# Fitting a nanobody to an archaeal ASCH domain

The surface this nanobody covers is made of strands, the end of a helix and nearby loops, including both ends of the target chain. It mixes hydrophobic side chains with acidic ones and exposed backbone. The target is an ASCH domain-containing protein from Archaea.

Target sequence: MKKLKFDAKYLSKILSGSKTTTLRLGKKEEYSPGDIVEVYVGNNFIGLAKIKNIKYLKWNELTDDEIKRDGFISKEDLKKDLVQYYGEFPEDAEFTLIEFELI

Starting nanobody (VHH): QVQLQESGGGLVQPGGSLRLSCAASGFTISTYSMYWVRQAPEKGLEWVSTITYDNGETLYADSVKGRFTVSRDNAKNTLYLQMNSLKPEDAAQYYCAKGPRSPKGVGPFYRGQGTQVTVSS

The predicted pose of the binder on its target:
């Protein structure tokens, strides 16, 4: 079964529902709408999720609504967070936005 | 108040069988996805099996497929895990858990105190 793994710092956002998407660098073609995946936060399983939607987009195409659903107040805060994982990236960097729902 | 009480753990030899039970009170198990999870010493919580709230579909981790069977008895409000062909790597504290999905929105992931499964020769 496919997995979604998150840094431990996202636990409260995921459990509260303030983070219902994850933004992954690159075109992640292994996920499809309707897939059931295991969700891990840190080393801990927290539940199964259904993939609700997959969107391929460039960093400069990201909307305010998408940023808020990813659990961030601003695009600047989200970029600061992503740079910790991916390093600096250009404005036209390709991302996959994955919407998930815990079951 | 929600309560989950696991039982049926113990010591078995490799290749042996155990049946775990999870008695639930304070909620109706058929309205939630119900989970079995496990934790070995110095490891994180690992998914084992789920029975889904909507259609009762049973799902298994690859490591236990074909050996473990999850089921429920709605009249007794009890979840079960039949564990066959047990291996040393199955040794862990086993927990049943109420999933976050409910008819009235997302609830917290809630688990009992667990029951110990030990597999040794």
């Amino acid at each position: 079964m496919k997995k979604l793994k998150f840094d431990a710092k996202y636990l409260s956002k995921i459990l509260s529902g303030s983070k219902t998407t994850t933004l992954r660098l690159g075109k992640k073609e292994e996920y499809s709408p309707g897939d059931i995946v295991e969700v891990y936060v840190g080393n801990n399983f927290i539940g199964l999720a259904k993939i609700k939607n997959i969107k391929y987009l460039k960093w400069n195409e990201l909307t305010d609504d998408e940023i808020k659903r990813d659990g961030f107040i601003s695009k600047e805060d989200l970029k600061k967070d992503l740079v910790q994982y991916y390093g600096e990236f250009p404005e036209d960097a390709e991302f996959t936005l994955i919407e998930f729902e815990l079951i | 108040q929600v309560q989950l009480q696991e039982s049926g753990g113990g010591l078995v030899q490799p290749g042996g069988s155990l049946r775990l039970s999870c008695a639930a009170s304070g909620f109706t198990i058929s309205t939630y996805s119900m989970y079995w999870v496990r934790q070995a010493p110095e490891k994180g919580l690992e998914w084992v099996s789920t029975i889904t709230y909507d259609n009762g579909e049973t799902l298994y981790a690859d490591s236990v497929k074909g050996r473990f069977t999850v089921s429920r008895d709605n009249a007794k409000n009890t979840l079960y895990l039949q564990m066959n062909s047990l291996k040393p790597e199955d040794a862990a504290q086993y927990y049943c858990a109420k999933g976050p999905r409910s008819p009235k929105g997302v609830g917290p992931f809630y688990r009992g105190q667990g029951t110990q499964v030990t597999v040794s020769s």

All structures and outcomes here are computed rather than measured, with each effect on binding judged from how a structure-predicting model rates the interface. Numbering is sequential along each chain and follows no antibody scheme.

At the start, binder Tyr35 in CDR1 rests against target Phe45, Gly47 and Leu48 and hydrogen-bonds to the backbone of Leu48 and Ile103. The binder's framework residues Val37 and Trp47 also meet target Phe45, while CDR3 reaches target Ile46 and the C-terminal residues. Every mutation is made in the binder, on the running best, which is initially this design.

## Design 1: arginine in place of Tyr35

With arginine at position 35, predicted affinity falls sharply. The model cannot place the binder with confidence, so there are no new contacts to compare. A charged side chain is probably costly on the hydrophobic patch that tyrosine covers.

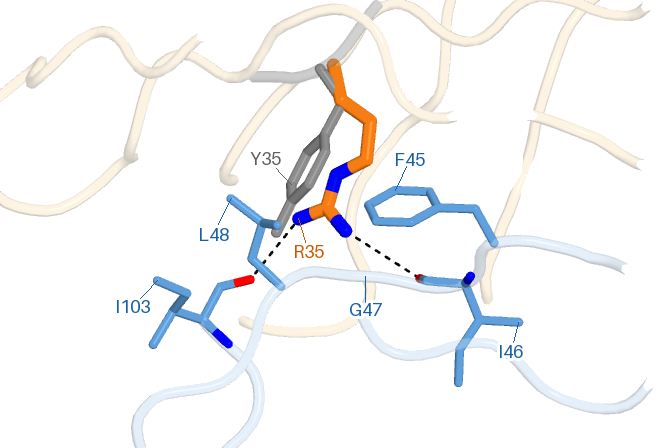
Arginine (new, orange) in place of Tyr35 (old, gray), with target Phe45, Leu48 and Ile103 (blue). Dashes in these pictures mark polar contacts in a single prediction; the text follows the consensus of the predictions, so the two can differ.

## Design 2: valine in place of Pro100

Valine at this CDR3 position leaves the modelled interface about as good as before, and proline stays. Both residues lie against target Leu102, suggesting that either small nonpolar side chain can serve.

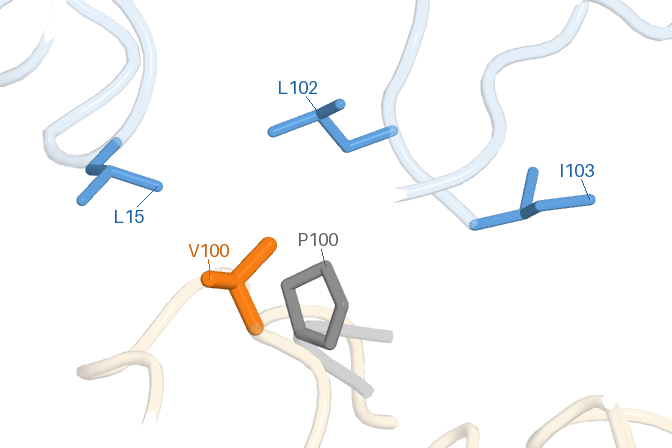
Valine in place of Pro100, with target Leu15, Leu102 and Ile103.

## Design 3: tryptophan in place of Tyr35

Tryptophan at position 35 is predicted to destabilize the complex. It keeps target Phe45 and Gly47 and adds Ile46, but loses Leu48 and tyrosine's hydrogen bonds. The double ring may be too bulky to sit as tyrosine does.

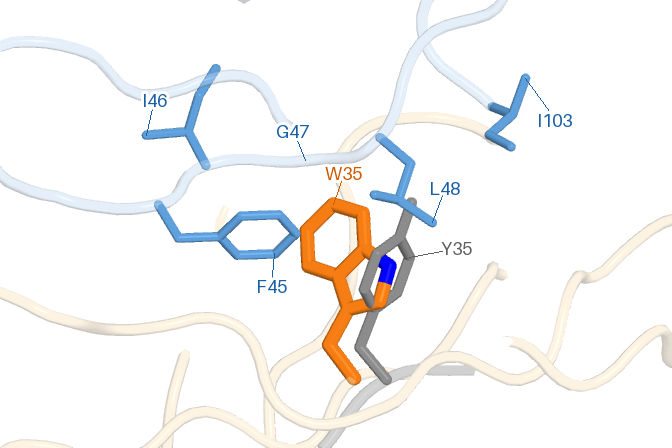
Tryptophan in place of Tyr35, with target Phe45, Ile46, Gly47 and Leu48.

## Design 4: aspartate in place of Thr31, tyrosine in place of Leu59, arginine in place of Val106

These three mutations make the nanobody less likely to bind, by the model. Position 31 in CDR1 has no lasting contact either way. In CDR2, Tyr59 presses on target Ile36 and Leu48, which leucine only grazes. In CDR3, Arg106 meets target Gly17, whereas valine brushes Leu15. The added contact does not explain the loss, and no single mutation can be blamed.

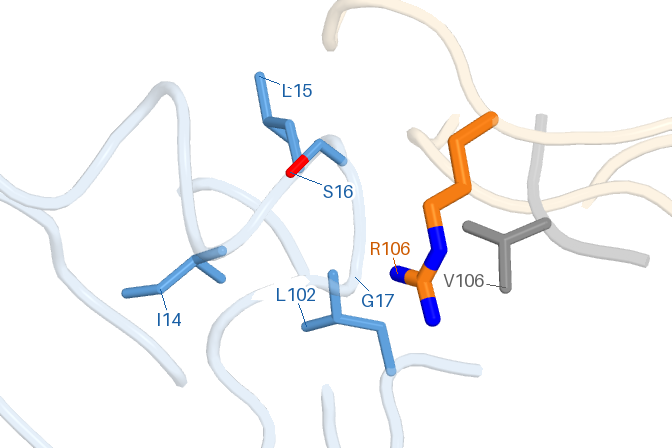
Arginine in place of Val106, with target Leu15, Gly17 and Leu102.

## Design 5: valine in place of Tyr35, threonine in place of Arg101, tyrosine in place of Phe109

The modelled interface deteriorates under this combination. Binder Val35 hardly reaches target Phe45. In CDR3, Thr101 loses arginine's salt bridge to target Glu101 and its contact with Ile103, while Tyr109 lets go of target Ile46. The binder also shifts, plausibly because several supports are removed at once.

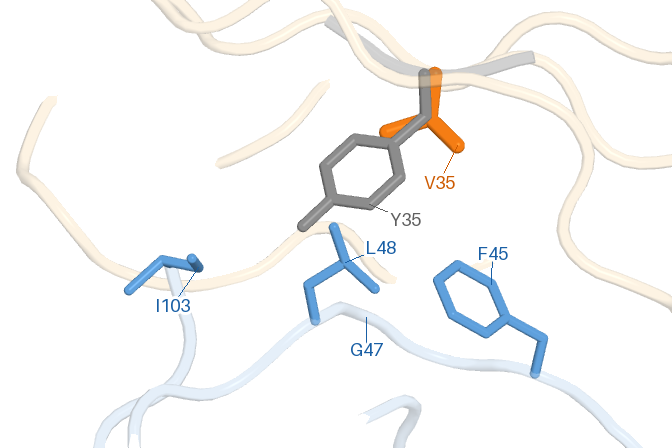
Valine in place of Tyr35, with target Phe45, Gly47, Leu48 and Ile103.

## Design 6: phenylalanine in place of Arg101

Predicted affinity holds roughly steady with phenylalanine at position 101. The salt bridge to target Glu101 disappears, and the binder moves so that the ring lies on target Phe45, Ile46 and Gly47. Binder Asp54 gains a salt bridge to target Lys50, and binder Tyr35 leans on target Ile103. These gains may offset the loss, but the mutation is not kept.

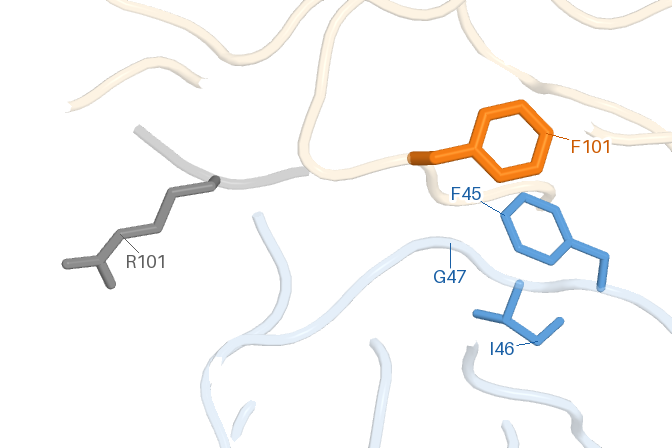
Phenylalanine in place of Arg101, with target Phe45, Ile46 and Gly47 and the old binder overlaid on the new pose.

## Design 7: phenylalanine in place of Tyr35

With phenylalanine at position 35 the modelled interface improves, and this becomes the running best. The ring still covers target Phe45, Gly47 and Leu48, but has no hydroxyl for hydrogen bonding.

Hydrogen bonds appear elsewhere: binder Ser33 to the backbone of target Ile103, the backbone of binder Leu45 to that of target Asn43, and the backbone of binder Trp47 to target Tyr40. Removing the hydroxyl may let the framework settle against the target.

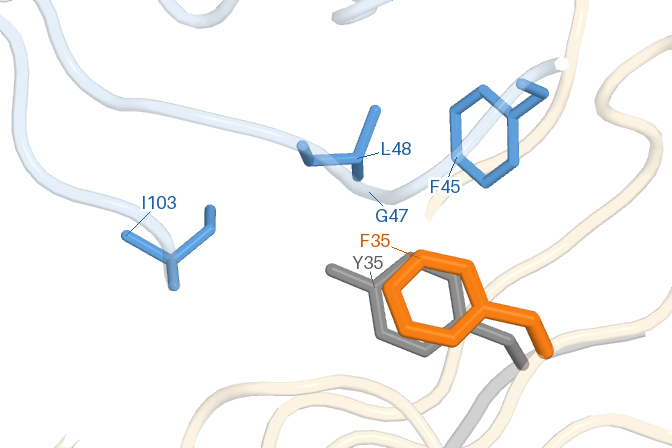
Phenylalanine in place of Tyr35, with target Phe45, Gly47, Leu48 and Ile103.

## Design 8: tyrosine in place of Phe35, asparagine in place of Tyr53, leucine in place of Phe109

Predicted affinity rises with these three mutations, and all are carried forward. Binder Tyr35 recovers its hydrogen bonds and, along with Pro100, rests on target Ile103. In CDR2, Asn53 gives up tyrosine's contact with that same residue. Binder Leu109 touches target Phe45 as well as Ile46.

Meanwhile binder Ser33 and Leu45 lose the hydrogen bonds just gained, and Leu45 leaves target Asn44. This comparison alone cannot assign the credit.

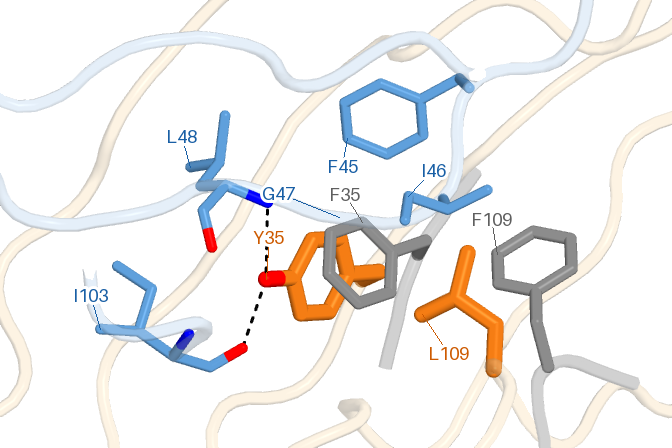
Tyrosine in place of Phe35 and leucine in place of Phe109, with target Phe45, Ile46, Leu48 and Ile103.

## Design 9: asparagine in place of Tyr35

Asparagine at position 35 is predicted to stabilize the complex, and it joins Asn53 and Leu109 in the running best. Of tyrosine's contacts it keeps only target Phe45. Binder Pro100 also leaves target Ile103, and binder Leu109 leaves target Phe45.

In exchange, the backbones of binder Leu45 and Trp47 hydrogen-bond to target Asn43 and Tyr40, and Leu45 returns to target Asn44. The same bonds appear in design 7, which suggests that seating the framework matters more than the contacts of position 35 itself.

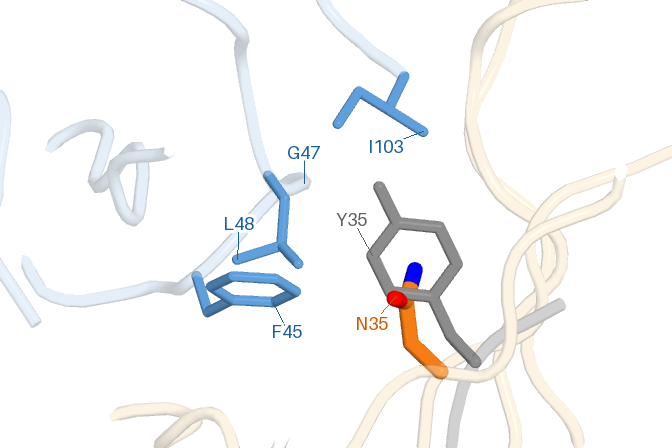
Asparagine in place of Tyr35, with target Phe45, Gly47, Leu48 and Ile103.

## Design 10: methionine in place of Leu109

Methionine at position 109 lowers predicted affinity. In the running best, leucine spans target Leu15 on the helix and Ile46 on a strand, whereas methionine holds only Ile46. Binder Arg101 loses its hydrogen bond to the backbone of target Leu102, and binder Val106 loses contact with that residue. Branched leucine may brace CDR3 better than a flexible chain does.

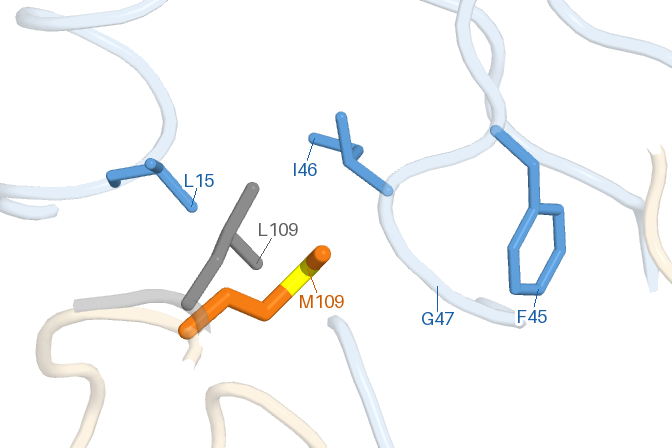
Methionine in place of Leu109, with target Leu15, Phe45 and Ile46.

## Design 11: tryptophan in place of Leu109

The modelled interface deteriorates greatly with tryptophan at position 109. The ring spreads over target Phe45, Ile46 and Gly47 but misses Leu15. The same links to target Leu102 break as with methionine, and so does the hydrogen bond from binder Asp62 to the backbone of target Met1. The bulk appears to disturb the fit beyond CDR3.

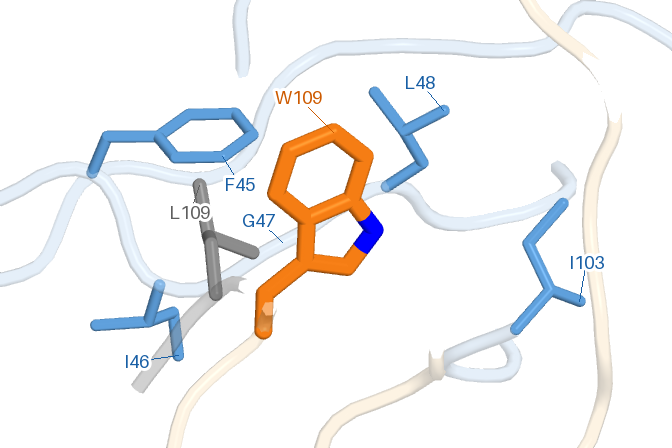
Tryptophan in place of Leu109, with target Phe45, Ile46 and Gly47 and the old binder overlaid on the new pose.

## Design 12: tyrosine in place of Leu109

By the model, a nanobody with tyrosine at position 109 is less likely to bind. The side chain keeps target Ile46 and loses Leu15. Binder Arg101 no longer lies against target Glu101 or hydrogen-bonds to Leu102, so the effect again spreads along the loop.

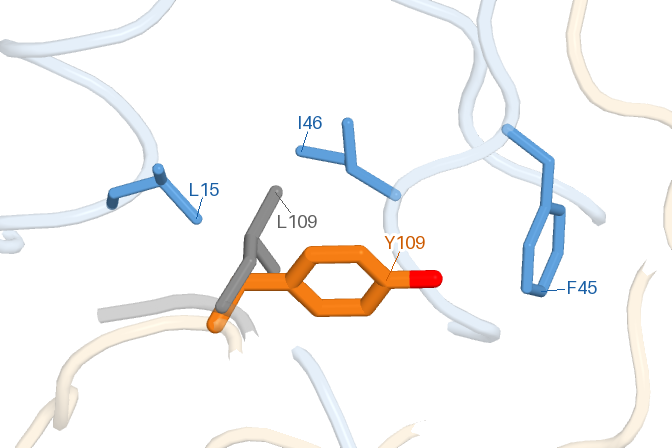
Tyrosine in place of Leu109, with target Leu15, Phe45 and Ile46.

## Design 13: phenylalanine in place of Leu109

Returning position 109 to phenylalanine is predicted to destabilize the complex. The ring reaches target Ile46 but not Leu15, and binder Arg101 loses its hydrogen bond to target Leu102. This reverses one mutation of design 8 in isolation and supports a contribution from leucine, at least alongside Asn35. Since all the replacements offer nonpolar surface, leucine's advantage is probably its shape.

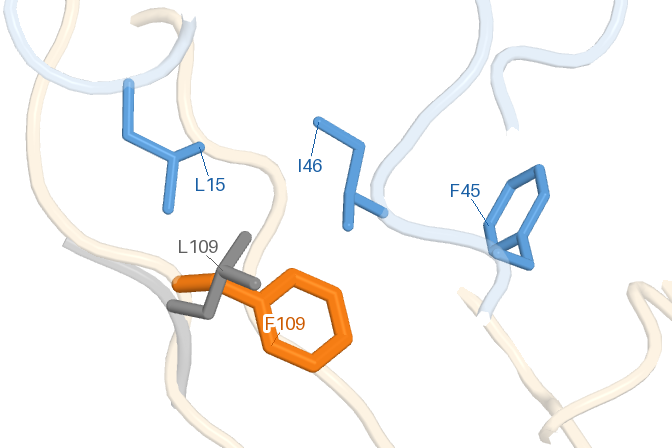
Phenylalanine in place of Leu109, with target Leu15, Phe45 and Ile46.

## Design 14: phenylalanine in place of Leu59

Predicted affinity falls steeply with phenylalanine at this CDR2 position. Leucine sits on target Leu48, and the ring keeps that contact while adding Ile36 and Ile103. The contacts do not explain the result, although design 4 also has an aromatic residue here and also loses ground.

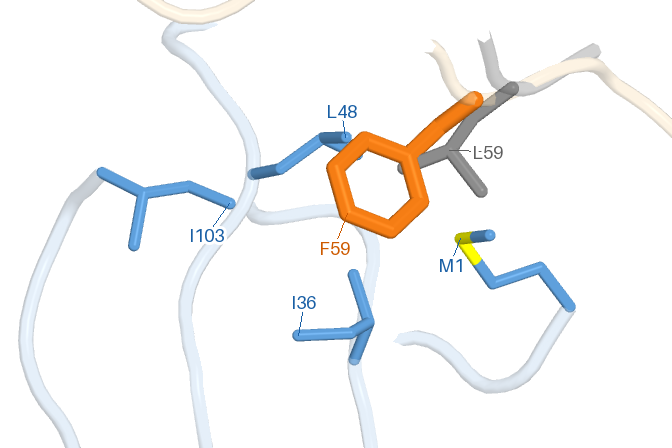
Phenylalanine in place of Leu59, with target Ile36, Leu48 and Ile103.

## Design 15: phenylalanine in place of Gly107

Phenylalanine at this CDR3 position makes binding much less likely, by the model. Like glycine, it only skims target Leu15, while binder Arg101 loses its packing against target Glu101, Leu102 and Ile103. Glycine permits backbone angles that other residues resist, and the loop may need that freedom.

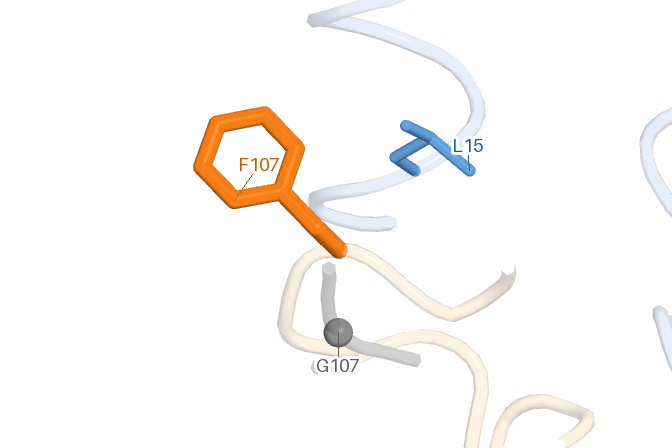
Phenylalanine in place of Gly107, with target Leu15 and the old binder overlaid on the new pose.

## Design 16: threonine in place of Ser33, serine in place of Gly99, proline in place of Arg101

With these mutations together, the modelled interface deteriorates. In CDR1, Thr33 touches target Ile103 as serine does, and in CDR3, Ser99 gains a hydrogen bond to that residue's backbone. Binder Pro101 meets target Leu15 but gives up arginine's salt bridge, hydrogen bond and packing along the target's C-terminus.

Binder Pro100 and Val106 also leave target Leu102, and binder Leu109 leaves target Leu15. Proline is a plausible cause, but it is not tested alone.

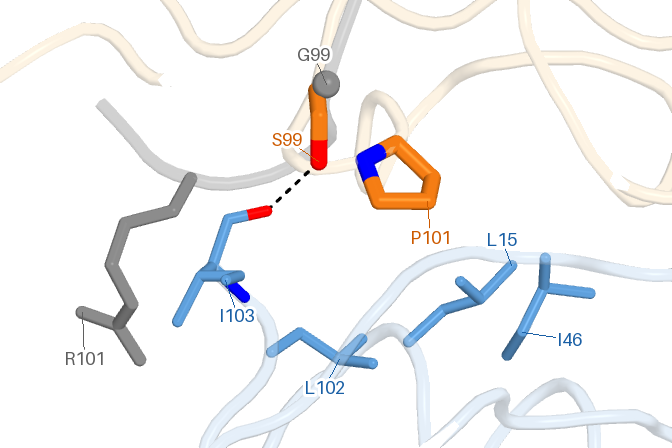
Proline in place of Arg101 and serine in place of Gly99, with target Leu15, Leu102 and Ile103.

## Design 17: tryptophan in place of Thr50, isoleucine in place of Arg101, methionine in place of Gly107

This trio is predicted to destabilize the complex severely. The model finds no reliable placement, so any explanation is tentative. Tryptophan may crowd target Leu48, where Thr50 of CDR2 sits. Isoleucine cannot form a salt bridge, and methionine replaces a glycine that the loop may need.

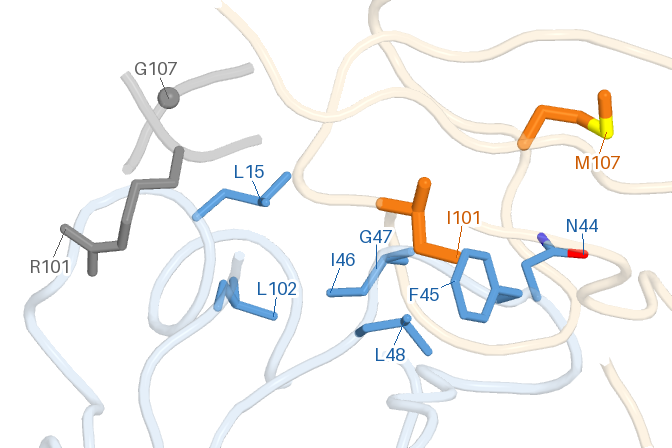
Isoleucine in place of Arg101 and methionine in place of Gly107, overlaid on the earlier pose, with target Leu15, Ile46 and Leu102.

## The best design

Design 9 is the best overall, with a confidently modelled interface and a predicted affinity far above that of the start. It carries asparagine in place of Tyr35, asparagine in place of Tyr53 and leucine in place of Phe109. Binder Asn53 makes no stable contact, and its own contribution is unknown.

Final sequence: QVQLQESGGGLVQPGGSLRLSCAASGFTISTYSMNWVRQAPEKGLEWVSTITNDNGETLYADSVKGRFTVSRDNAKNTLYLQMNSLKPEDAAQYYCAKGPRSPKGVGPLYRGQGTQVTVSS

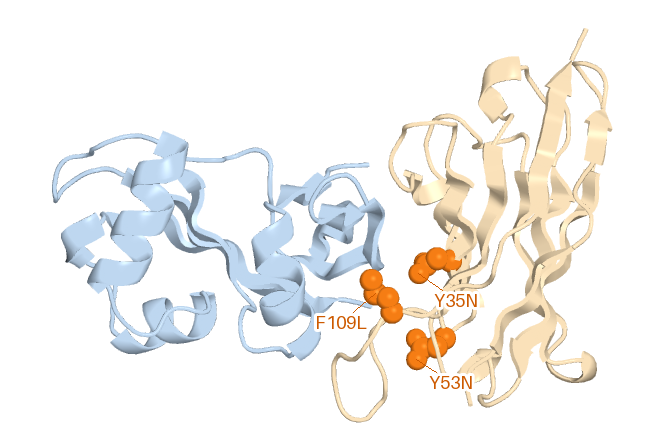
The whole final complex, with the target pale blue, the binder pale orange and the side chains that differ from the start as orange spheres.

## What this target wants from a binder

The predictions favor covering target Phe45 and Leu48 with binder Val37, Trp47, Thr50 and Leu59, while the framework hydrogen-bonds to target Met1, Tyr40 and Asn43 through Phe45. At binder position 35, asparagine and phenylalanine each do better than tyrosine, apparently by letting that framework settle. Tryptophan and especially arginine are disfavored there.

In CDR3, the model prefers leucine at 109 to methionine or an aromatic ring, since it alone of those tried spans target Leu15 and Ile46. Binder Pro100 and Val106 supply compact nonpolar contact with target Leu102, and Ser33 of CDR1 covers target Ile103. Binder Arg101 pairs with target Glu101 and holds the neighboring backbone, although phenylalanine does about as well in the starting design through a different pose.

The predictions argue against an aromatic ring at binder position 59 and against bulk in place of Gly107. On this surface, a side chain that adds contacts of its own often still weakens the modelled interface, so each mutation is best judged by how the whole binder sits.